# Designing a minibinder for a LexA repressor DNA-binding domain-containing protein

The target is a LexA repressor DNA-binding domain-containing protein from unclassified Candidatus Saccharibacteria.

Target sequence: MNASPQNPRATKKQHELLSFIDGFIKGNGYGPSYREVMRALEYKSVSTVAAHINSLIAKGYLEKTDTSARSLRMAHMPESEQPHSAWLRQALRQKRTTLRTVDTATSREQVAAIDTVARLFDITL

Starting binder: MDAVYRFFFSKFERLSPSERRELRRRMRRLMRSRGYRIPFDSEDSPAYDHYLLYGFLKIVLRN

Modelled complex:
């Protein structure tokens, strides 16, 4: 019997899914259909999308208010716990680490911009 | 990117006027150093801030 260590971090796919849904709702005022999710994120089928959505609902990240195709919504949670904020923090951290291995005027400018954003947005890198 | 951008811009909107000016200054410097034009006559438009912040994300989050 194989015992794998628990990985507490959300997968890149889970972050992408939540980020797409959040942006779609903010841009349109209603939730995307599962077909729109499938096409935007290149899933193989609507059934795969539904399985992922159901998992995220069970975990408390998403909710569905009725049976309508447009009723998918982000669950109410503090801004600091939203998945796209964690994704942004990690993406900035990774880019900053990469840029620090290259010491040019251009890379220093990018690091300075990242550091300014982190400080002003209260993001711990 | 659209959801990440909307989150990023919401953080910007919560900054004080002096913090916004500092961030705009940094973003302008980065964009000009990479050869981008800033085709705006003034900073009074929400489109100006949109352009700078989107430009930052494109530069930093693209490989």
């Amino acid at each position: 019997m194989n015992a794998s260590p628990q990985n507490p971090r959300a997968t890149k796919k889970q972050h992408e899914l939540l980020s797409f849904i959040d942006g779609f709702i903010k841009g349109n005022g209603y939730g995307p259909s599962y077909r729109e999710v499938m096409r935007a994120l290149e899933y193989k089928s609507v059934s795969t999308v539904a399985a992922h959505i159901n998992s995220l609902i069970a975990k408390g990240y998403l909710e569905k208010t009725d049976t309508s195709a447009r009723s998918l919504r982000m669950a109410h949670m503090p801004e600091s716990e939203q998945p796209h904020s964690a994704w942004l923090r990690q993406a900035l951290r990774q880019k900053r680490t990469t840029l620090r291995t290259v010491d040019t005027a251009t890379s220093r400018e990018q690091v300075a911009a990242i550091d300014t954003v982190a400080r002003l947005f209260d993001i711990t890198l | 990117m659209d959801a990440v951008y909307r989150f990023f811009f919401s953080k910007f909107e919560r900054l004080s006027p002096s913090e916004r000016r500092e961030l705009r200054r940094r973003m302008r410097r980065l964009m000009r150093s990479r050869g981008y034009r800033i085709p705006f006559d003034s900073e009074d438009s929400p489109a100006y801030d949109h352009y700078l912040l989107y430009g930052f994300l494109k530069i930093v989050l693209r490989n």

All structures and changes in binding described here are computed predictions, not measurements.

## 1. L30I

L30, in the binder's second helix, rests against target E109 and Q110. Isoleucine in its place is disfavored by the calculation, and no reliable binding mode emerges. The two side chains are the same size, so shape is the likely problem: isoleucine branches beside the backbone, which suits a helix less well.

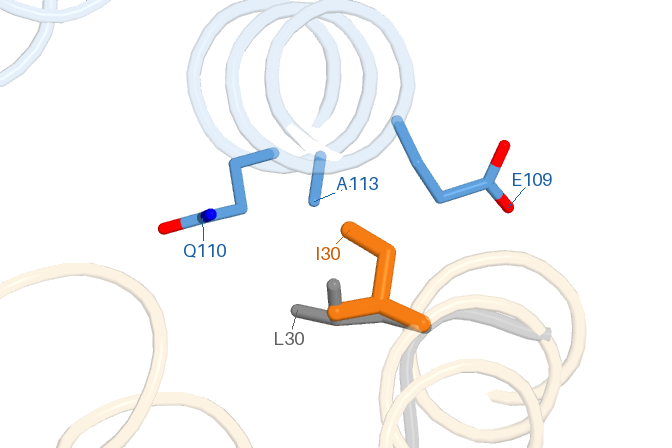
L30I, overlaid on the earlier pose near target E109, Q110 and A113, with the old side chain gray, the new one orange and target residues blue. Dashes in these pictures mark polar contacts in a single prediction; the text counts only contacts that most of the models share.

## 2. A3L/E19K/N63H

Binder A3, in the first helix, meets target S19; E19, in the second, meets target L120; and the terminal N63 grazes target K95. This mutant is strongly disfavored and cannot be placed with confidence. Added bulk at position 3 or charge reversal at 19 could be responsible, but their effects cannot be separated.

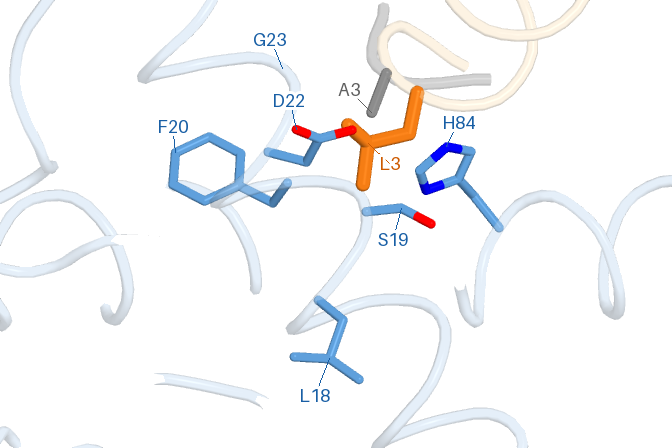
A3L, overlaid on the earlier pose, with target residues including S19, F20 and H84.

## 3. A3N/V4L/E22D

Binder A3 and V4 contact target S19 and W87, respectively, while binder E22 forms a salt bridge with target R119. The calculation heavily disfavors the combination, leaving its binding mode uncertain. Aspartate may be too short to reach the arginine, or the larger residues may crowd the start of the first helix.

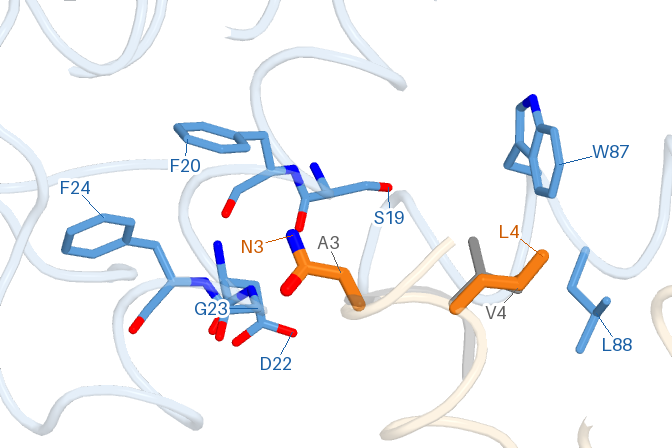
V4L and A3N, overlaid on the earlier pose, with target residues including S19, F20, W87 and L88.

## 4. F7H/R26D

Binder F7 lies against target H84, S85 and L88. In the second helix, R26 runs along target A112, A113 and T116, hydrogen bonding to the threonine. The pair is sharply disfavored, with no dependable complex predicted. Histidine is more polar than phenylalanine, and aspartate puts a short acid where a long base lay near target E109; either could disrupt the fit.

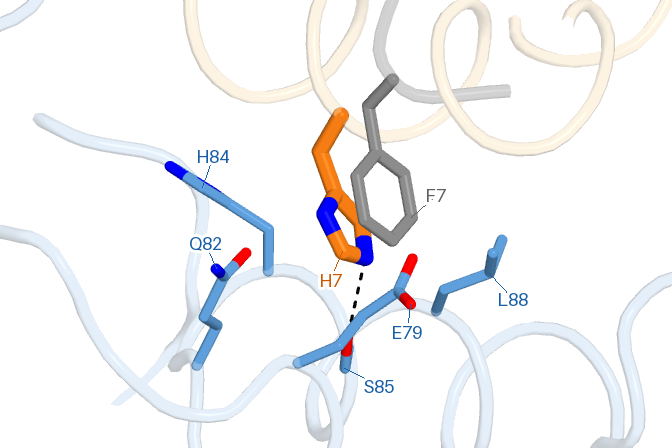
F7H beside target E79, Q82, H84, S85 and L88.

## 5. L57I

L57, in the binder's third helix, has no persistent contact with the target. The calculation favors isoleucine, and this mutant becomes the running best.

I57 makes no persistent contact either, but the binder repositions. Its R26 gains a salt bridge with target E109 and its L61 reaches target L92, while binder F7, R14 and L30 lose target S85, E79 and E109, respectively. The benefit is probably indirect, through altered packing among the binder's helices.

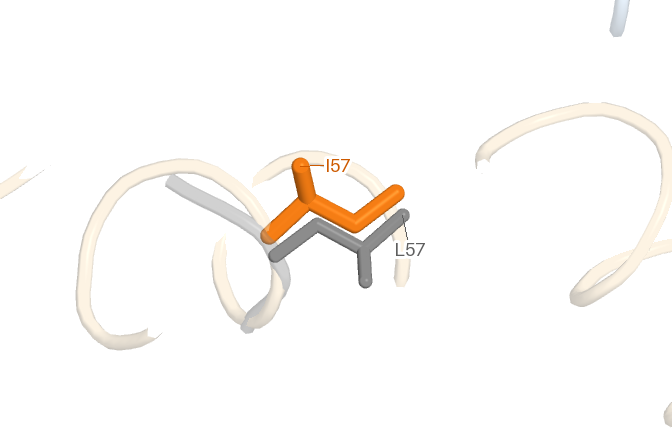
L57I, with the previous binder superimposed on the new pose.

## 6. L30V

Binder L30 now contacts target Q110 and A113. Valine here is disfavored by the calculation. It touches target E109 and Q110, and the binder shifts, gaining contacts with target S85 and T116 but breaking the salt bridge from its R26 to target E109. Binder F12 and L23 also leave target F121 and L120. Valine shares isoleucine's branching, which may explain why both fare poorly here.

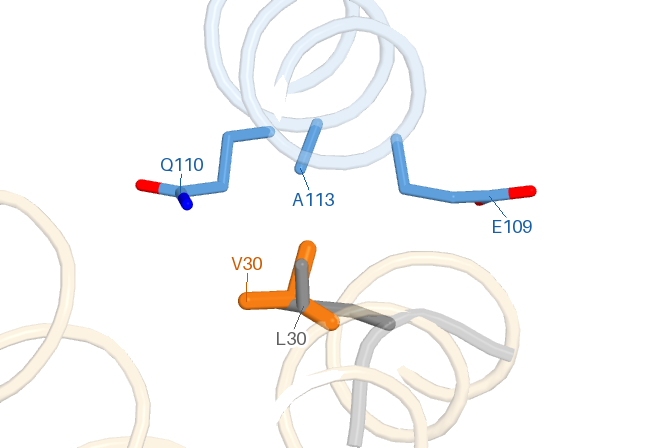
L30V beside target E109, Q110 and A113.

## 7. F9Y

F9, in the binder's first helix, does not consistently touch the target. The calculation is indifferent to tyrosine, so phenylalanine stays. Y9 reaches target G27, but this contact lies outside the main helical site and apparently adds little.

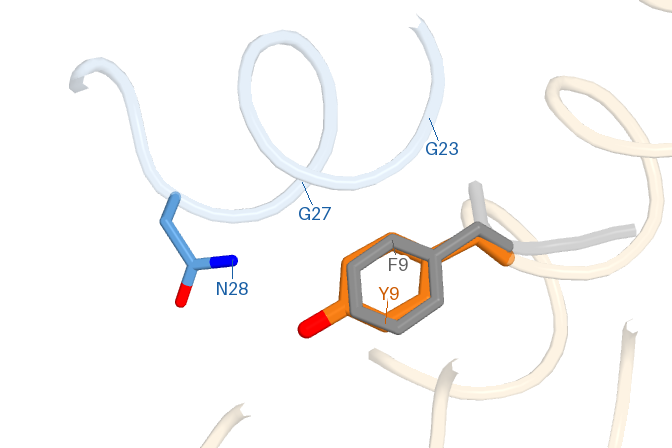
F9Y near target G23, G27 and N28.

## 8. F9M/L23Y/R26H

Binder F9 has no regular partner, whereas L23 sits against target L120 and F121. Binder R26 pairs with target E109, covers A112 and A113, and hydrogen bonds to T116. Together the mutations are strongly disfavored.

M9 stays off the target, Y23 keeps only F121, and H26 keeps only T116. As the binder moves, its R29 also loses the salt bridge to target E109. New contacts with target I123 and V117 evidently do not compensate. The lost charge pairs and thinner packing are plausible causes, though no mutation is isolated.

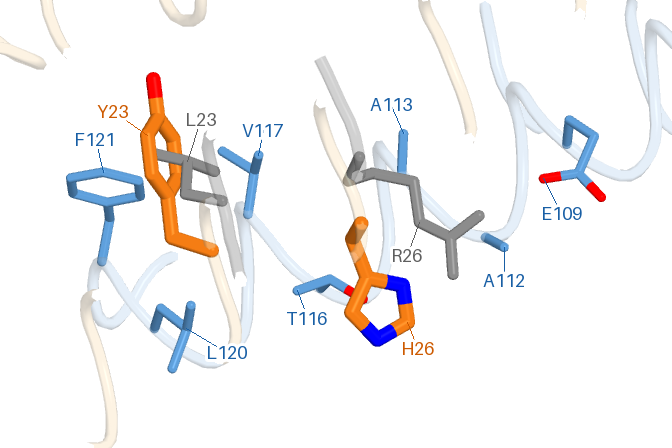
R26H and L23Y, with target residues including E109, T116, L120 and F121.

## 9. K11R

K11, in the binder's first helix, leans on target F121. Arginine is neither favored nor disfavored, and the running best is unchanged. R11 keeps the contact and adds a hydrogen bond to that residue's backbone, while binder F7, L53 and N63 gain contacts with target I123, F121 and K95. The new hydrogen bond may merely replace one made with water.

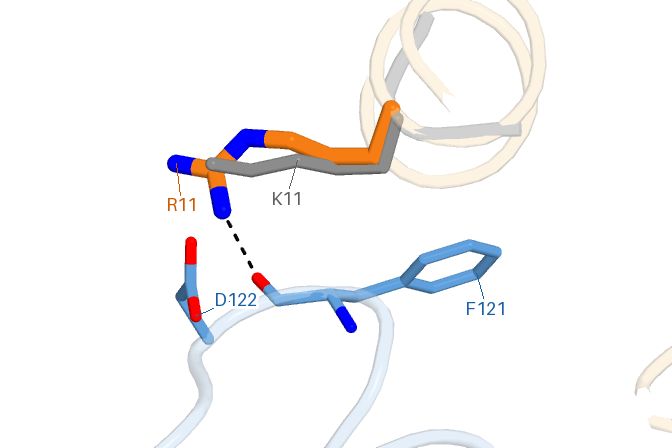
K11R beside target F121 and D122.

## 10. E13I

Binder E13, also in the first helix, lacks a stable target contact. Isoleucine leaves the assessment essentially unchanged and is not kept. The binder adjusts, its F7 and N63 reaching target I123 and K95, but I13 only brushes target D22 and M74, probably burying too little surface to matter.

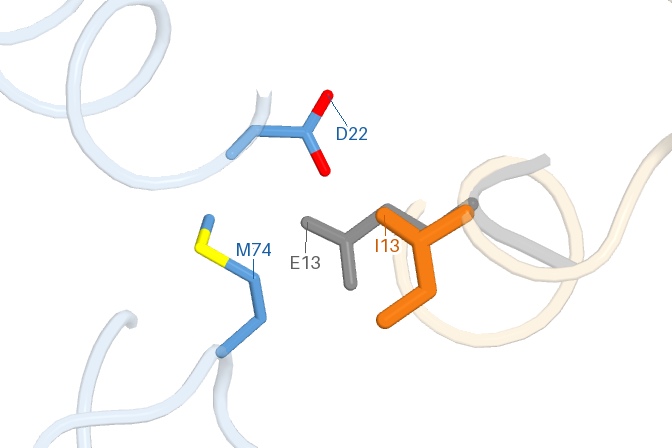
E13I near target D22 and M74, with the previous binder superimposed on the new pose.

## 11. V4R/L30A

Binder V4 touches target W87, and L30 touches target Q110 and A113. This mutant is favored by the calculation and becomes the running best, retaining L57I.

R4 stays against W87, and A30 keeps only Q110. In the shifted complex, binder F7 regains target S85, and binder E22 and L23 settle against target T116. Arginine can lie favorably along an aromatic ring, while alanine suits a helix and may allow a closer approach. Neither can be credited alone. The R26 salt bridge to target E109 breaks, and the other losses also match those of L30V, so contacts alone do not explain the opposite outcomes.

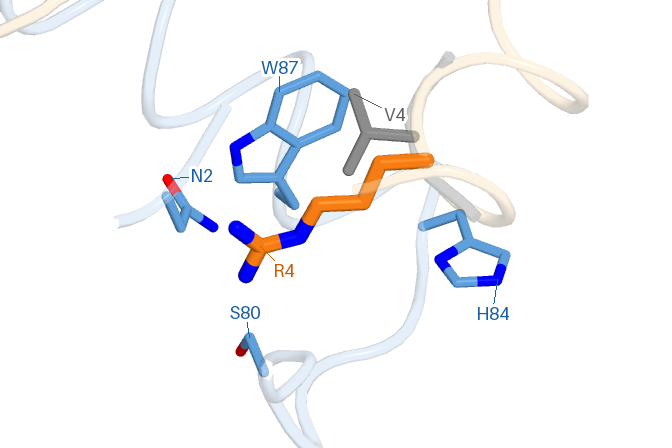
V4R near target N2, S80, H84 and W87, with the previous binder superimposed on the new pose.

## 12. F12L/A30L/Y54W

Binder F12 skims target F121, A30 meets target Q110, and Y54, in the third helix, contacts target S19 and D22. The calculation disfavors this set.

L12 engages F121 and L30 recovers A113, but W54 loses its hold on the target. The binder moves toward target W87 and L120, while its F7 leaves target H84 and its L23 leaves target T116 and V117. Bulk at 30 or 54 may displace these central contacts.

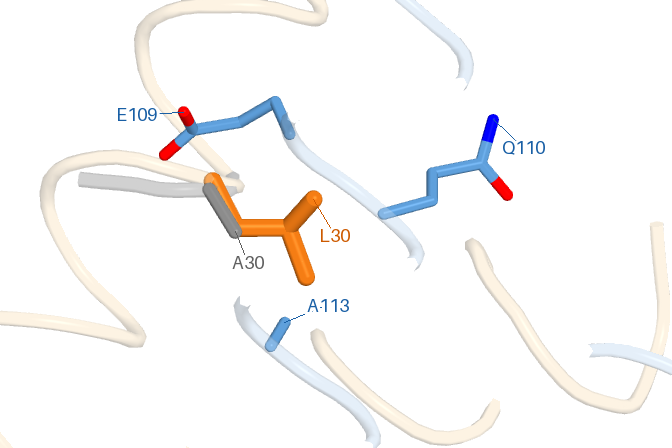
A30L near target E109, Q110 and A113, with the previous binder superimposed on the new pose.

## 13. M27D/R29V/A47G

Binder M27 lightly touches target V117, R29 forms a salt bridge with target E109, and A47, in the third helix, grazes target G23, F24 and G27. The mutant is heavily disfavored, and its placement is unreliable. Each mutation carries a risk: aspartate brings charge to a hydrophobic surface, valine cannot form the salt bridge, and glycine tends to loosen helices.

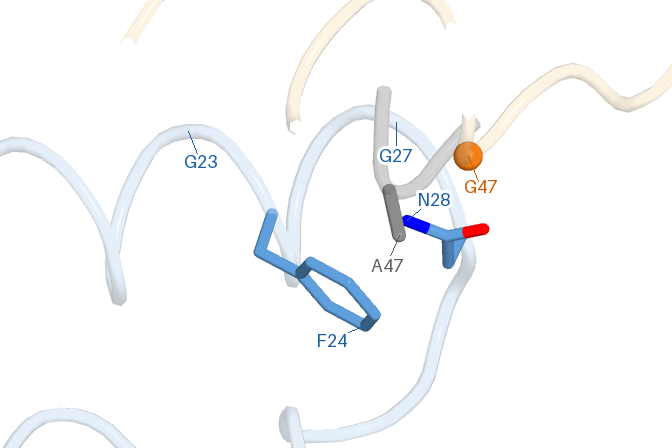
A47G near target G23, F24, G27 and N28.

## 14. S33A

S33, late in the binder's second helix, contacts target T106 and E109, with a backbone hydrogen bond to T106. The calculation shows no preference, and serine remains. A33 keeps both neighbors but loses the hydrogen bond as the binder shifts, suggesting that a small side chain is sufficient.

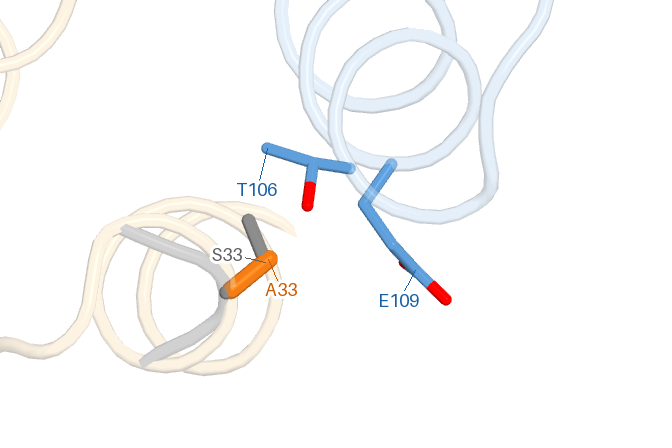
S33A beside target T106 and E109, with the previous binder superimposed on the new pose.

## 15. K11R/E13R/M27L

Binder K11 rests on target F121, E13 has no lasting partner, and M27 lies at the edge of target V117. The calculation favors the combination, and all three mutations pass into the running best.

R11 again hydrogen bonds to the F121 backbone, R13 makes no lasting contact, and L27 lightly touches target A113 and V117. Repositioning also removes a close approach between the positive charges of binder R34 and target K95. That relief may contribute, as may leucine's fit to the hydrophobic surface. K11R alone was neutral in an earlier background, so its hydrogen bond is unlikely to be the whole explanation.

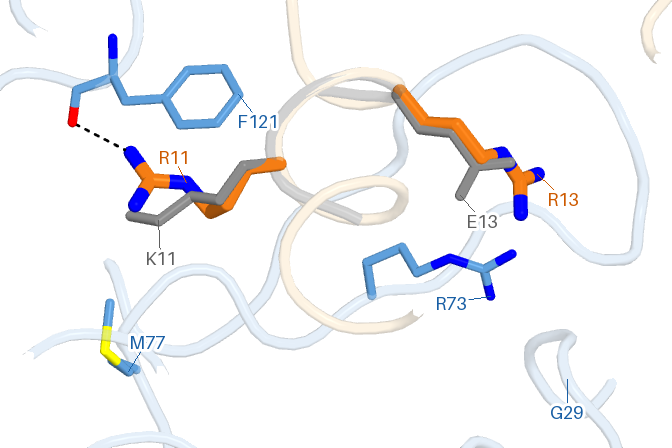
K11R and E13R near target G29, R73, M77 and F121, with the previous binder superimposed on the new pose.

## 16. S18A/V60I

Binder S18, in the second helix, makes no regular target contact, while V60, in the third, sits against target Q110. The pair comes out level with the running best and is set aside. A18 remains free, I60 keeps the same partner, and binder R34 gains a hydrogen bond to Q110. The site seems to accommodate the extra carbon without rewarding it.

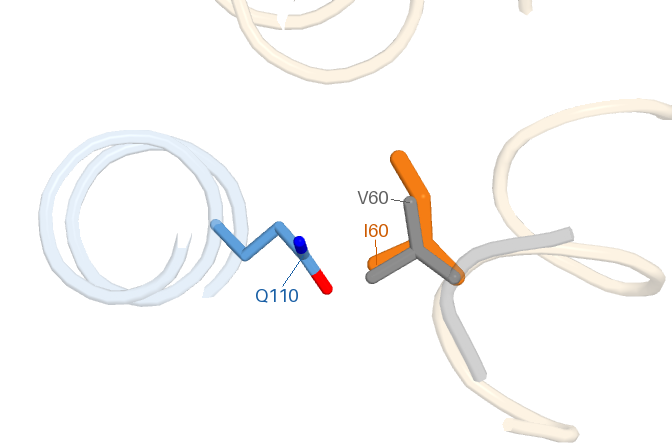
V60I beside target Q110.

## 17. S10R/R62E

Binder S10, in the first helix, brushes target E81, and R62, near the chain's end, has no consistent partner. These mutations make no appreciable difference to the calculation and are dropped. After a shift in the complex, R10 forms no salt bridge with E81, and E62 only skims target W87. Both charges probably remain largely in solvent.

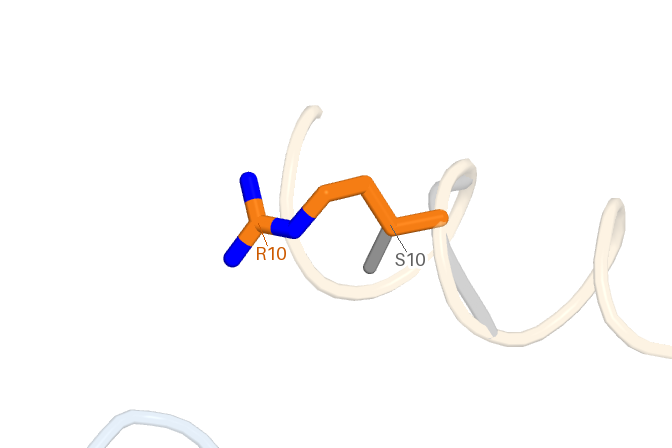
S10R, with the previous binder superimposed on the new pose.

## 18. S18A

Binder S18, which stays clear of the target, is now replaced alone. The calculation treats alanine as equivalent, and serine is retained. A18 finds no partner, and the backbone hydrogen bond from binder N63 to target K95 disappears, suggesting that this terminal bond is dispensable.

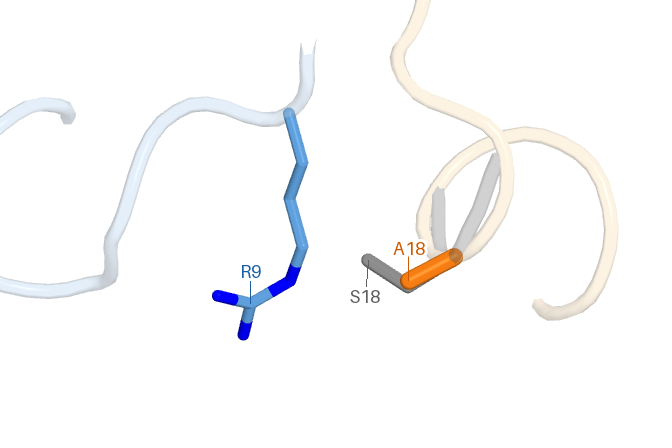
S18A near target R9.

## 19. S33A

In the current background, binder S33 contacts target T106 and E109, hydrogen bonding to T106 through its backbone and also to target Q110. Alanine is again neither favored nor disfavored, and is not adopted. It keeps everything except the Q110 bond, so the serine hydroxyl appears to contribute little.

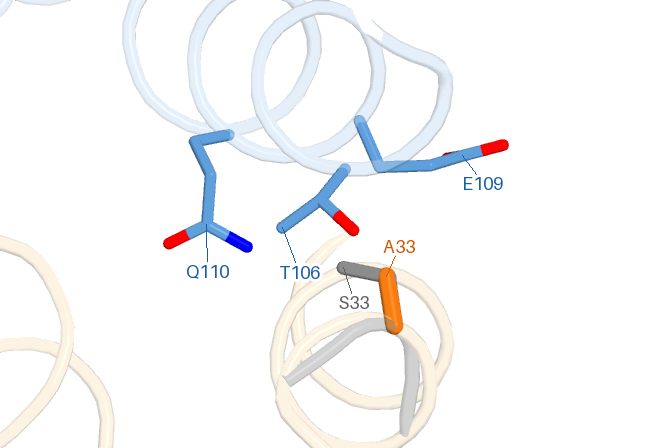
S33A beside target T106, E109 and Q110, with the previous binder superimposed on the new pose.

## The resulting design and the target's preferences

The best design is mutant 15, which carries V4R/K11R/E13R/M27L/L30A/L57I. The calculation strongly favors it over the starting binder and predicts its interface with confidence.

Final binder: MDARYRFFFSRFRRLSPSERRELRRRLRRAMRSRGYRIPFDSEDSPAYDHYLLYGFIKIVLRN

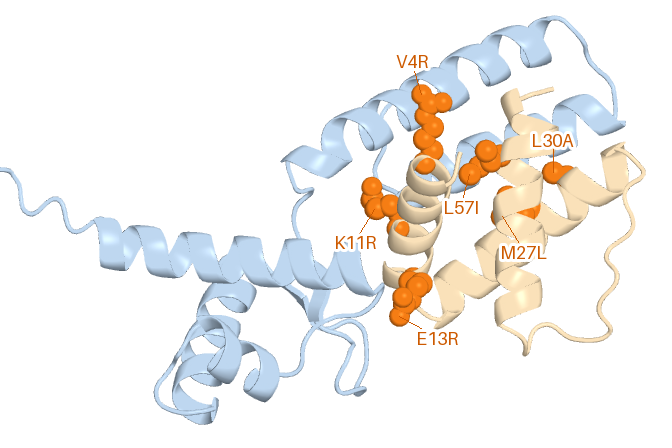
The final complex, with the target pale blue, the binder pale orange and side chains that differ from the start as orange spheres.

The predictions favor a binder that covers the hydrophobic face of the target's helices, from W87, L88 and L92 to A113, I114, V117, L120 and F121. Binder F7, F8, L15, L23, F56 and L61 supply aromatic and aliphatic side chains there, and I57 touches W87 in the final model. None of those six was mutated alone, so their importance rests mainly on modelled contacts.

Around this core, the favored designs use long charged side chains. Binder R29 pairs with target E109, binder E22 pairs with target R119, and binder R26 lies along target A112, A113 and T116. Arginines at binder positions 4 and 11 meet target W87 and F121. Near target T106 and Q110, small residues suffice: alanine at binder position 30, and serine or alanine at 33. The substitutions tried at binder positions 10, 18, 60 and 62 matter little.

The calculation argues against isoleucine or valine at binder position 30. It also strongly disfavors every combination that enlarges A3, shortens E22, replaces R26 or R29, or puts a more polar residue at 7, 23 or 27, although individual blame is unresolved. Overall, the predictions favor preserving the hydrophobic core and its flanking salt bridges and refining how the helices sit, while an extra contact at the rim brings little on its own.